# Editing a nanobody against a bacterial GrpB family protein

A phenylalanine on a loop, flanked by a glutamate and a glycine, was the landmark of this site on the target, a bacterial GrpB family protein. Nearby lay several strands and an aspartate-rich helix.

Target sequence: MQHITVVPYDPAWSGLYEAEAQAIAGVLGQRLTAIHHIGSTAVPGLAAKPVIDIMPVVRAVTEADECRADFEALGYEYLGEFGIPGRRYLRKGGDEWTHQMHIFASDDVHAIARHLAVRDYLRAHPARAAAYGALKLELAARFPYDIDGYCDGKDAFVGALERDALEWRAACDLKNGSNKA

Starting nanobody: QVQLQESGGGLVQAGGSLRLSCAASGRVSRIEDMGWFRQAPGKEREFVATIEKKEGQPYYTDSVKGRFTISRDNAKNTVYLQMNSLKPDDTAVYYCAAFRSSFGFLGDLHFYAYWGQGTQVTVSS

Predicted complex (target, then binder):
Amino acid sequence: MQHITVVPYDPAWSGLYEAEAQAIAGVLGQRLTAIHHIGSTAVPGLAAKPVIDIMPVVRAVTEADECRADFEALGYEYLGEFGIPGRRYLRKGGDEWTHQMHIFASDDVHAIARHLAVRDYLRAHPARAAAYGALKLELAARFPYDIDGYCDGKDAFVGALERDALEWRAACDLKNGSNKA
Amino acid sequence: QVQLQESGGGLVQAGGSLRLSCAASGRVSRIEDMGWFRQAPGKEREFVATIEKKEGQPYYTDSVKGRFTISRDNAKNTVYLQMNSLKPDDTAVYYCAAFRSSFGFLGDLHFYAYWGQGTQVTVSS
């Protein structure tokens, strides 16, 4: 039975990401087109499970499959799509996960955009990040061993958050004439 | 809640075969991937195989590739592990796992697993 733990933001998380990102880049080599810190640990001030979420971007996810043994040597379980089409999901640390990896192909533009948009939106909107952190702390306290209760309790908030983040990013792109124009 | 019921374990001679089954019941609509993990005495639980819900793409740990086949019957919410060419090193308790998805997983991309009770597989030399 897994205990659901949410803790205050720890500034050390960015260094943990950087160290692991270097190791992942070493494994993927020329296959890697970008690598990002994503998820709640990428947002300063946001309470989170202390698990570092990492999004490597590759030309094709079948190229990541070629690196499976090397990822396993780093301590990762290679778990495939795991519920998100086009993803390769990996995790490290056994029952007490320390890192999760979400590999997407560079042409999976929507999957990449939604992860980055939510991260960037929360970084730019501290009040929304604080509200999300407070909700997670409340749900973890109320449902410390009830995965369904925890996840159900946050689904509406996170759905609205993603919609707002994508809308915000599109508005920013139009105003700036950005690289996605 | 989700309940997982394993069956098909037992004692088999090296080189033999077994087929494990795991049926999911309860709130099965949230189950995405299903799979098998195993734990030998004194060792940590290790990944064996998983299979995707929609396209059925299987993934295997290297030590079982070519010998084990995972398959899934979505209508029955059941996953199977066909284990051929069994070796004494395959001796372990085999656990069925079912992984739920969660909408809006950004920052909390933790797919929580439901676990079965385990079924013993013993391969004699």

All structures and all effects on binding were computed, not measured. Numbering runs sequentially along each chain and follows no antibody scheme. The starting nanobody served as the first working design.

## 1. p.Arg100Thr/p.Ser102Asn

The CDR3 edits p.Arg100Thr/p.Ser102Asn were predicted to impair binding. Binder Arg100 had formed salt bridges with target Asp148 and Asp152 and rested against Cys151, whereas binder Ser102 had no consistent partner. The variant could not be placed reliably, but losing a positive charge beside the acidic helix seemed the likelier cause.

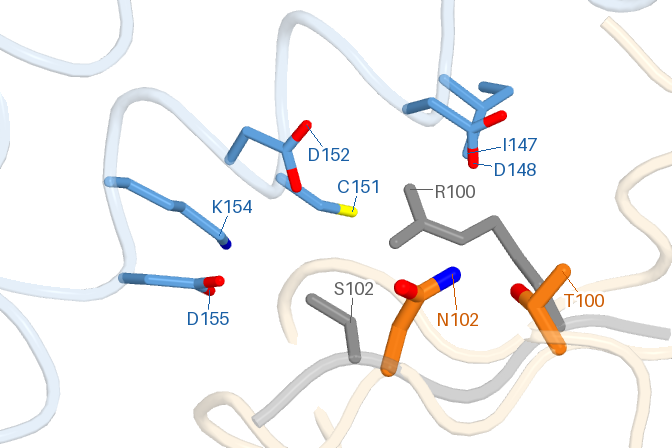
The p.Arg100Thr/p.Ser102Asn edits near target Asp148, Asp152 and Asp155, with old side chains gray, new ones orange and target residues blue. Only one of the repeated predictions is pictured each time, with dashes for its possible hydrogen bonds; a bond that most other predictions lack is treated as absent in the text.

## 2. p.Leu106Ile/p.Leu109Lys

Predicted binding was essentially unchanged by p.Leu106Ile/p.Leu109Lys, and neither edit was kept. In CDR3, position 106 traded target Val118 for Ile84, His102, Phe104 and His115. Binder Leu109 had lain against target Ile38, Asp53, His102 and His115, while lysine found no steady partner. Either those leucine contacts mattered little, or gains such as a salt bridge from binder Asp62 to target Arg68 offset their loss.

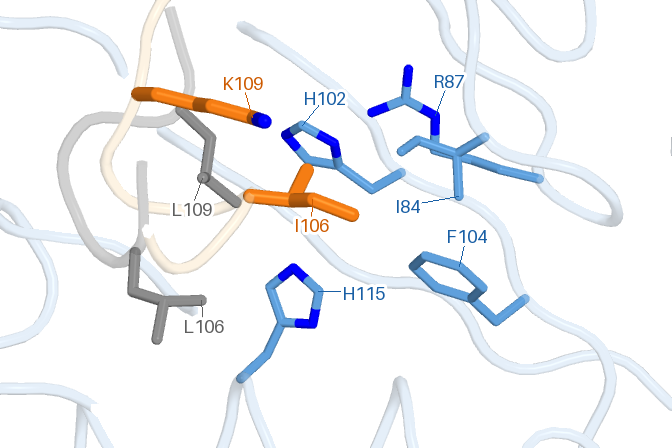
The p.Leu106Ile/p.Leu109Lys edits near target Ile84, His102 and His115, with the old binder overlaid on the new pose.

## 3. p.Ser102Arg/p.Tyr112Ile

With p.Ser102Arg/p.Tyr112Ile, modelled binding was impaired. Tyr112 in CDR3 had spanned target Gln2, Ile4, Lys49, Ile147 and Cys151, a reach that isoleucine probably could not match. No dependable complex emerged, so harm from the long arginine at the previously unengaged position 102 could not be excluded.

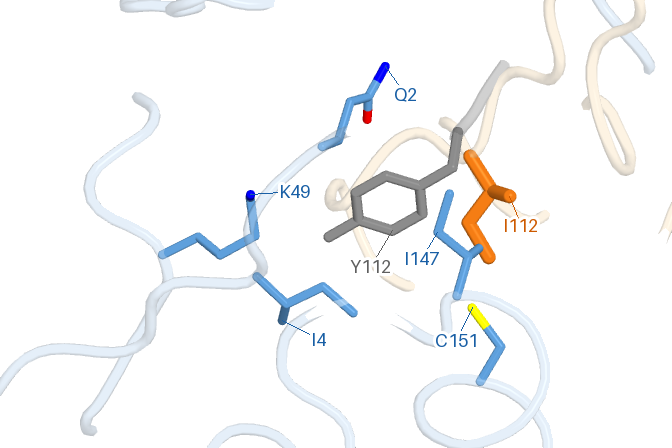
The p.Tyr112Ile edit near target Ile4, Ile147 and Cys151, with the variant overlaid on the earlier pose.

## 4. p.Phe99Met/p.Leu109Ser

The pair p.Phe99Met/p.Leu109Ser left predicted binding about level and was set aside. In CDR3, Met99 preserved the contact with target Phe82 and also reached Gly83, while Ser109 had no stable contact. Binder Arg30 gained a salt bridge to target Asp148. A second neutral replacement of Leu109 suggested that its hydrophobic side chain was dispensable in this background.

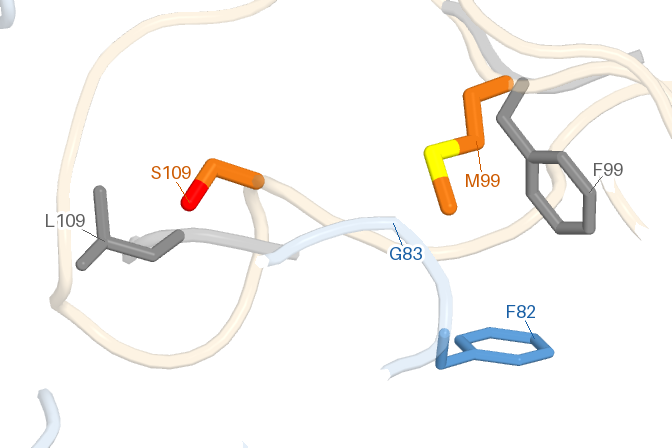
The p.Phe99Met/p.Leu109Ser edits with target Phe82 and Gly83, the old binder superimposed on the new pose.

## 5. p.Arg100Glu/p.Leu106Asn

Binding was predicted to be impaired by p.Arg100Glu/p.Leu106Asn. Glutamate reversed the charge that had paired with target Asp148 and Asp152, making repulsion plausible. Asparagine replaced the leucine that had met target Val118. The variant's placement was uncertain, and the two effects could not be separated.

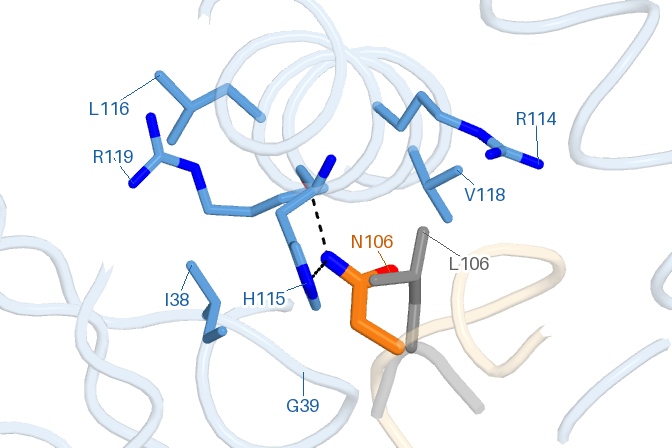
The p.Leu106Asn edit near target Arg114, His115 and Val118.

## 6. p.Phe99Met/p.Phe103Ile

The edits p.Phe99Met/p.Phe103Ile made no clear difference to predicted binding, so the starting sequence remained the working design. Binder Met99 only grazed target Phe82 and Gly83. Position 103 in CDR3 shifted its contacts from target Gly159 to Asp155 and Val158. Nonaromatic hydrophobic side chains appeared adequate at both positions.

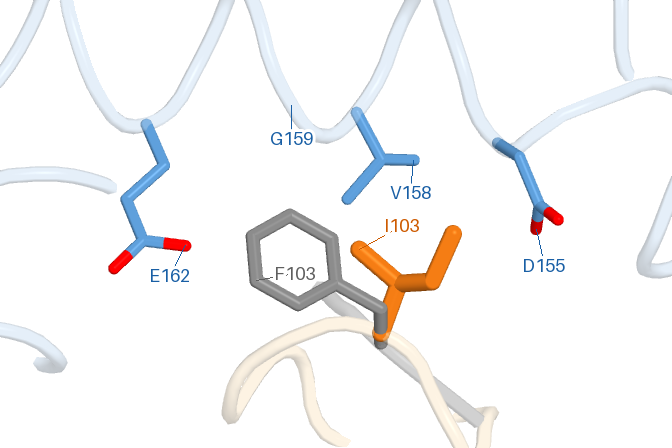
The p.Phe103Ile edit beside target Asp155, Val158 and Gly159.

## 7. p.Asp33Ala/p.Glu52Ser

The pair p.Asp33Ala/p.Glu52Ser was predicted to improve binding and entered the working design. In CDR1, Ala33 gave up the aspartate's hydrogen bonds to the backbone of target Phe82 and Gly83 but stayed against Phe82. In CDR2, Glu52 had sat close to the like-charged target Glu81, which serine merely brushed.

Elsewhere, binder Thr50 gained a hydrogen bond to the backbone of target Leu79, and binder Asp62 a salt bridge to target Arg68. Less negative charge near Glu81 was a reasonable explanation, although neither edit was tested alone.

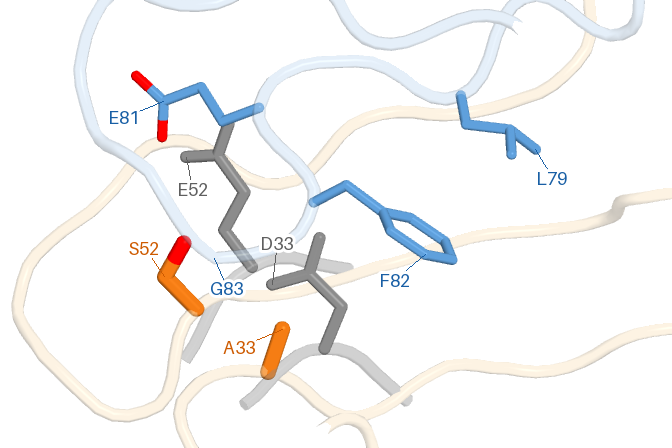
The p.Asp33Ala/p.Glu52Ser edits beside target Glu81, Phe82 and Gly83.

## 8. p.Phe105Arg/p.Leu106Tyr

Predicted binding was severely impaired by p.Phe105Arg/p.Leu106Tyr. In CDR3, Phe105 had contacted target Arg114, His115 and Glu162, and binder Leu106 had met target Val118. No reliable arrangement was found for the variant. Positive charge near Arg114, extra bulk at position 106, or both might have been responsible.

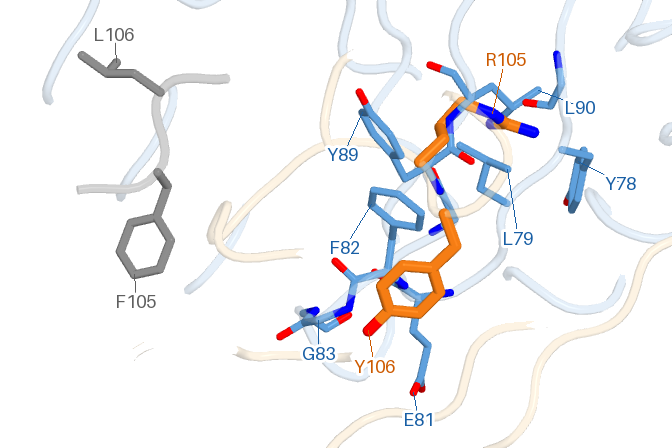
The p.Phe105Arg/p.Leu106Tyr variant overlaid on the earlier pose, with target Leu79, Phe82 and Arg88 among the residues drawn.

## 9. p.Arg27Lys/p.Ser52Leu

The combination p.Arg27Lys/p.Ser52Leu was predicted to impair binding greatly. Arg27 in CDR1 had leaned on target Asp148 and formed a salt bridge with Asp152; lysine kept the charge but scarcely reached either. Binder Leu52 pressed against target Gly83, and the bond from binder Thr50 to target Leu79 disappeared. Lysine's shorter reach and crowding at the target loop were both possible causes.

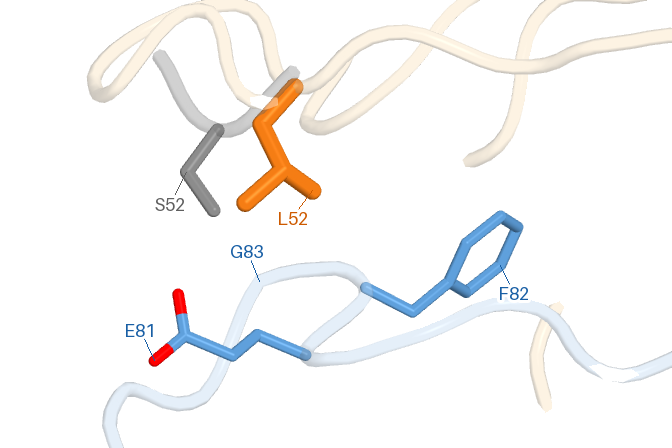
The p.Ser52Leu edit beside target Glu81, Phe82 and Gly83.

## 10. p.Arg27Ser/p.Ser102Pro

Modelled binding was impaired with p.Arg27Ser/p.Ser102Pro. Binder Ser27 lost the salt bridge to target Asp152, and proline removed the hydrogen bond that Ser102 made to target Asp155 in the working design. As in variant 9, binder Arg30 picked up Asp152 and binder Thr50 lost its bond to target Leu79. The substitute salt bridge apparently did not cover the losses.

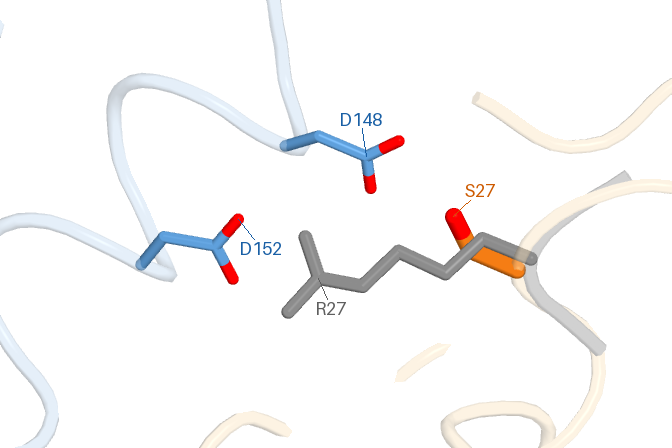
The p.Arg27Ser edit near target Asp148 and Asp152.

## 11. p.Leu106Ser/p.Phe111Tyr

The CDR3 edits p.Leu106Ser/p.Phe111Tyr were predicted to improve binding greatly, and both were carried forward. Position 106 left target Val118 for Arg114 and His115, with the serine hydrogen-bonding to Glu162 and, through its backbone, to His115. Binder Phe111 had only skimmed target Trp97 and Gln100. Tyrosine instead settled against target Phe82, Arg87 and Tyr89, with a hydrogen bond to Arg87 and a backbone hydrogen bond to Arg91.

Both new hydroxyl groups seemed to suit their partly polar surroundings, but their separate contributions remained unknown.

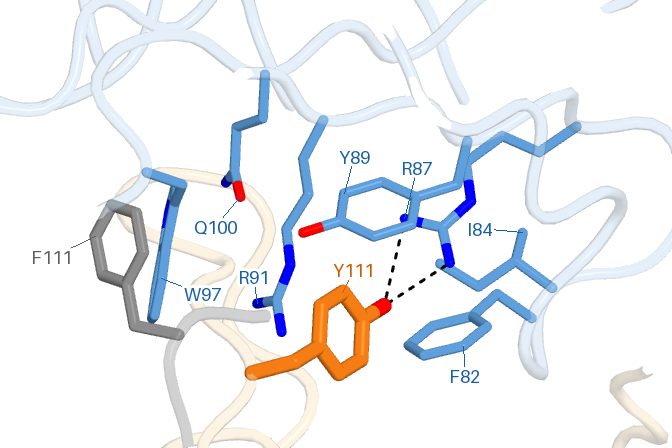
The p.Phe111Tyr edit among target Phe82, Arg87, Tyr89 and Arg91.

## 12. p.Phe105Tyr/p.His110Val

The edits p.Phe105Tyr/p.His110Val impaired predicted binding. Binder Phe105 had by now occupied a largely hydrophobic patch of target Val118, Val158, Leu161 and Glu162. Tyrosine moved to target Ile84, Arg114 and His115, while binder Ser106 lost its packing against the latter two. Binder Val110 retained target Lys49 but lost the histidine's contact with Trp97 and hydrogen bond to Asp53. Either disruption could have accounted for the result.

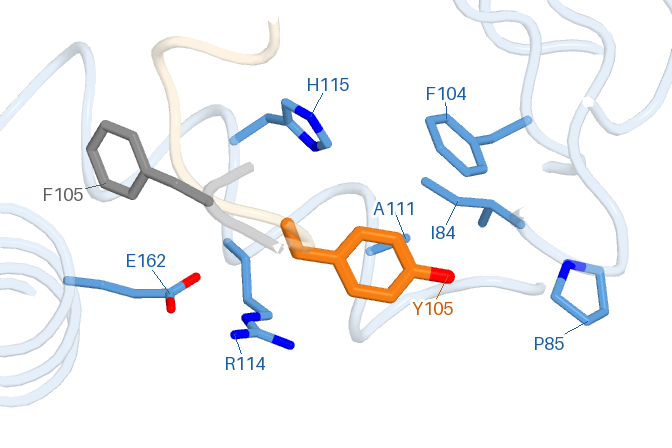
The p.Phe105Tyr edit near target Ile84, Arg114 and His115.

## 13. p.Lys54Arg/p.Tyr112Arg

A large impairment of binding was predicted for p.Lys54Arg/p.Tyr112Arg. Lys54 in CDR2 had made only glancing contact with target Gly83, whereas binder Tyr112 had covered target Ile4, Ile147 and Cys151. Putting a charge on that nonpolar surface was the more obvious liability, though the variant gave no trustworthy structure to confirm it.

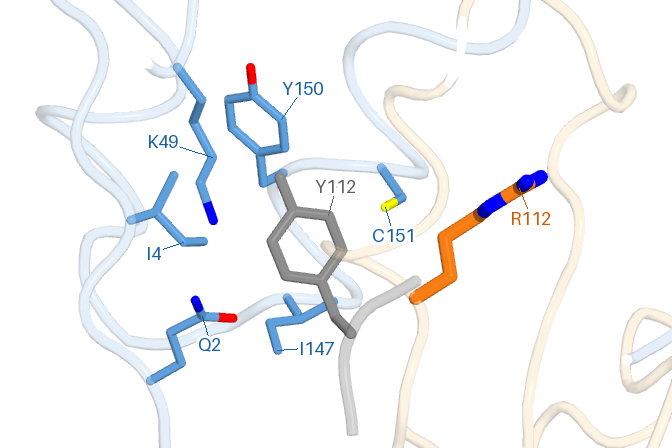
The p.Tyr112Arg edit near target Ile4, Ile147 and Cys151.

## 14. p.Ala33Val/p.Phe99Val

The pair p.Ala33Val/p.Phe99Val was predicted to impair binding. Both binder positions touched target Phe82 before and after, so their own contacts did not explain the outcome. Farther away, binder Tyr59 lost its hold on target Arg88, and binder Phe47 on target Glu77. The branched valines may have shifted how the nanobody sat.

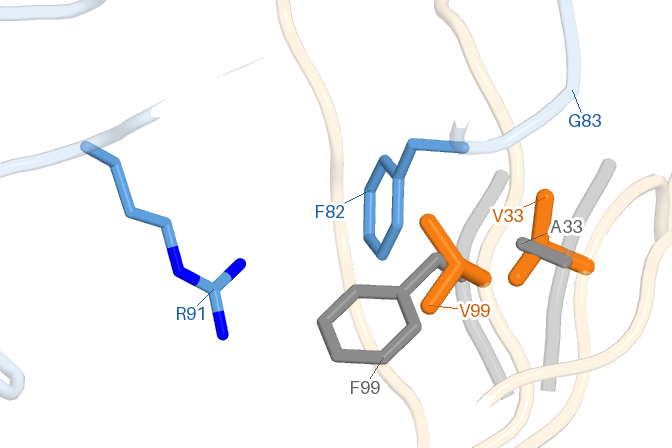
The p.Ala33Val/p.Phe99Val edits around target Phe82 and Gly83.

## 15. p.Arg100Tyr/p.Tyr112Arg

With p.Arg100Tyr/p.Tyr112Arg, computed binding was heavily impaired. Both original CDR3 residues had rested on target Ile147 and Cys151, and binder Arg100 had also paired with target Asp148. The swap preserved net charge yet yielded no credible placement, suggesting that the locations of the charge and the ring mattered.

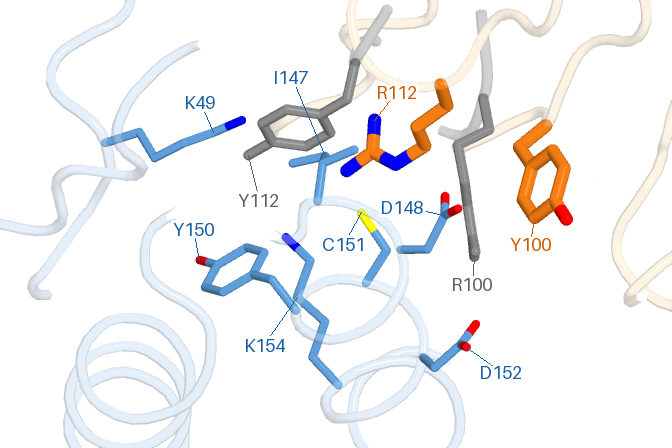
The p.Arg100Tyr/p.Tyr112Arg edits near target Ile147, Asp148 and Cys151.

## 16. p.Thr50Trp/p.Arg100Ser

The edits p.Thr50Trp/p.Arg100Ser were predicted to impair binding sharply. Trp50 in CDR2 kept the hydrogen bond to the backbone of target Leu79 and touched Glu81 as well as Phe82, but binder Ala33 lost contact with Phe82. Binder Ser100 gave up the salt bridge to target Asp148 and hardly reached Ile147. This fitted the earlier losses of Arg100, although tryptophan's bulk may have contributed.

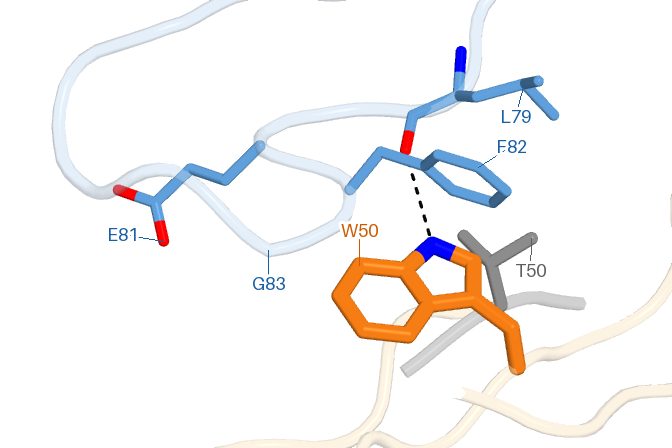
The p.Thr50Trp edit beside target Leu79, Glu81 and Phe82.

## 17. p.Arg30Tyr/p.Tyr59Phe

Predicted binding improved with p.Arg30Tyr/p.Tyr59Phe, and both edits were kept. In CDR1, Tyr30 lost the arginine's salt bridge to target Asp155 and found no lasting partner. In CDR2, Phe59 lost a hydrogen bond to target Arg88 but still lay against Tyr78, Leu79, Gly80 and Arg88, and added Glu81. These contacts did not clearly explain the gain.

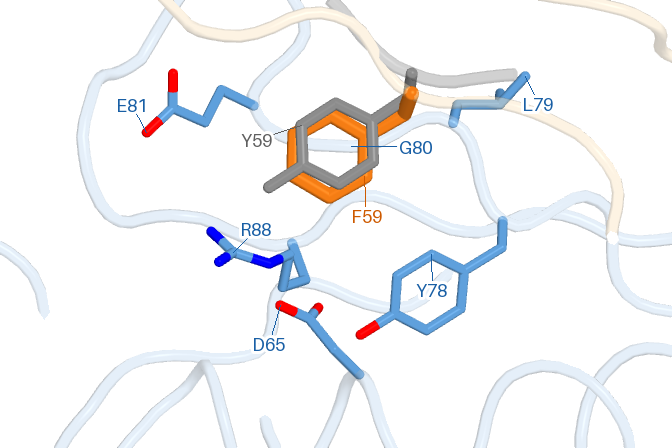
The p.Tyr59Phe edit against target Tyr78, Leu79, Gly80 and Arg88.

## The final design and what the target favors

Variant 17 was the best overall, with predicted binding greatly improved over the start. It carried p.Arg30Tyr/p.Asp33Ala/p.Glu52Ser/p.Tyr59Phe/p.Leu106Ser/p.Phe111Tyr.

Final nanobody: QVQLQESGGGLVQAGGSLRLSCAASGRVSYIEAMGWFRQAPGKEREFVATISKKEGQPFYTDSVKGRFTISRDNAKNTVYLQMNSLKPDDTAVYYCAAFRSSFGFSGDLHYYAYWGQGTQVTVSS

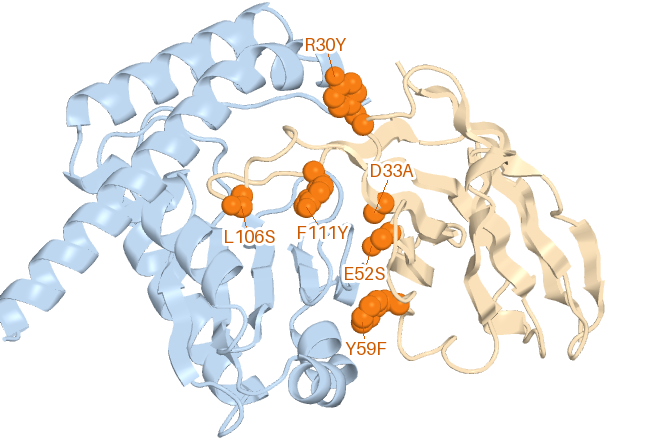
The final complex, with the target pale blue, the binder pale orange and side chains that differ from the start as orange spheres.

Because all edits came in pairs, preferences at single positions remained inferences. Around target Glu81 and Phe82, the predictions favored small, uncharged residues at binder positions 33 and 52, tyrosine at 111, and phenylalanine at 59 on the neighboring strands. At target Asp148 and Asp152, they favored binder arginines at 27 and 100. Binder Tyr112 suited the nonpolar surface of target Ile4, Ile147 and Cys151, and binder Phe105 that of target Val118 and Val158. Binder Ser106 supplied hydrogen bonds to target His115 and Glu162, as binder His110 did to target Asp53.

Binder positions 103 and 109 appeared tolerant early on, and position 99 accepted methionine. The predictions argued against acidic or bulky replacements at 33 and 52, removal of the arginines at 27 and 100, and charged residues in place of the rings at 105 and 112.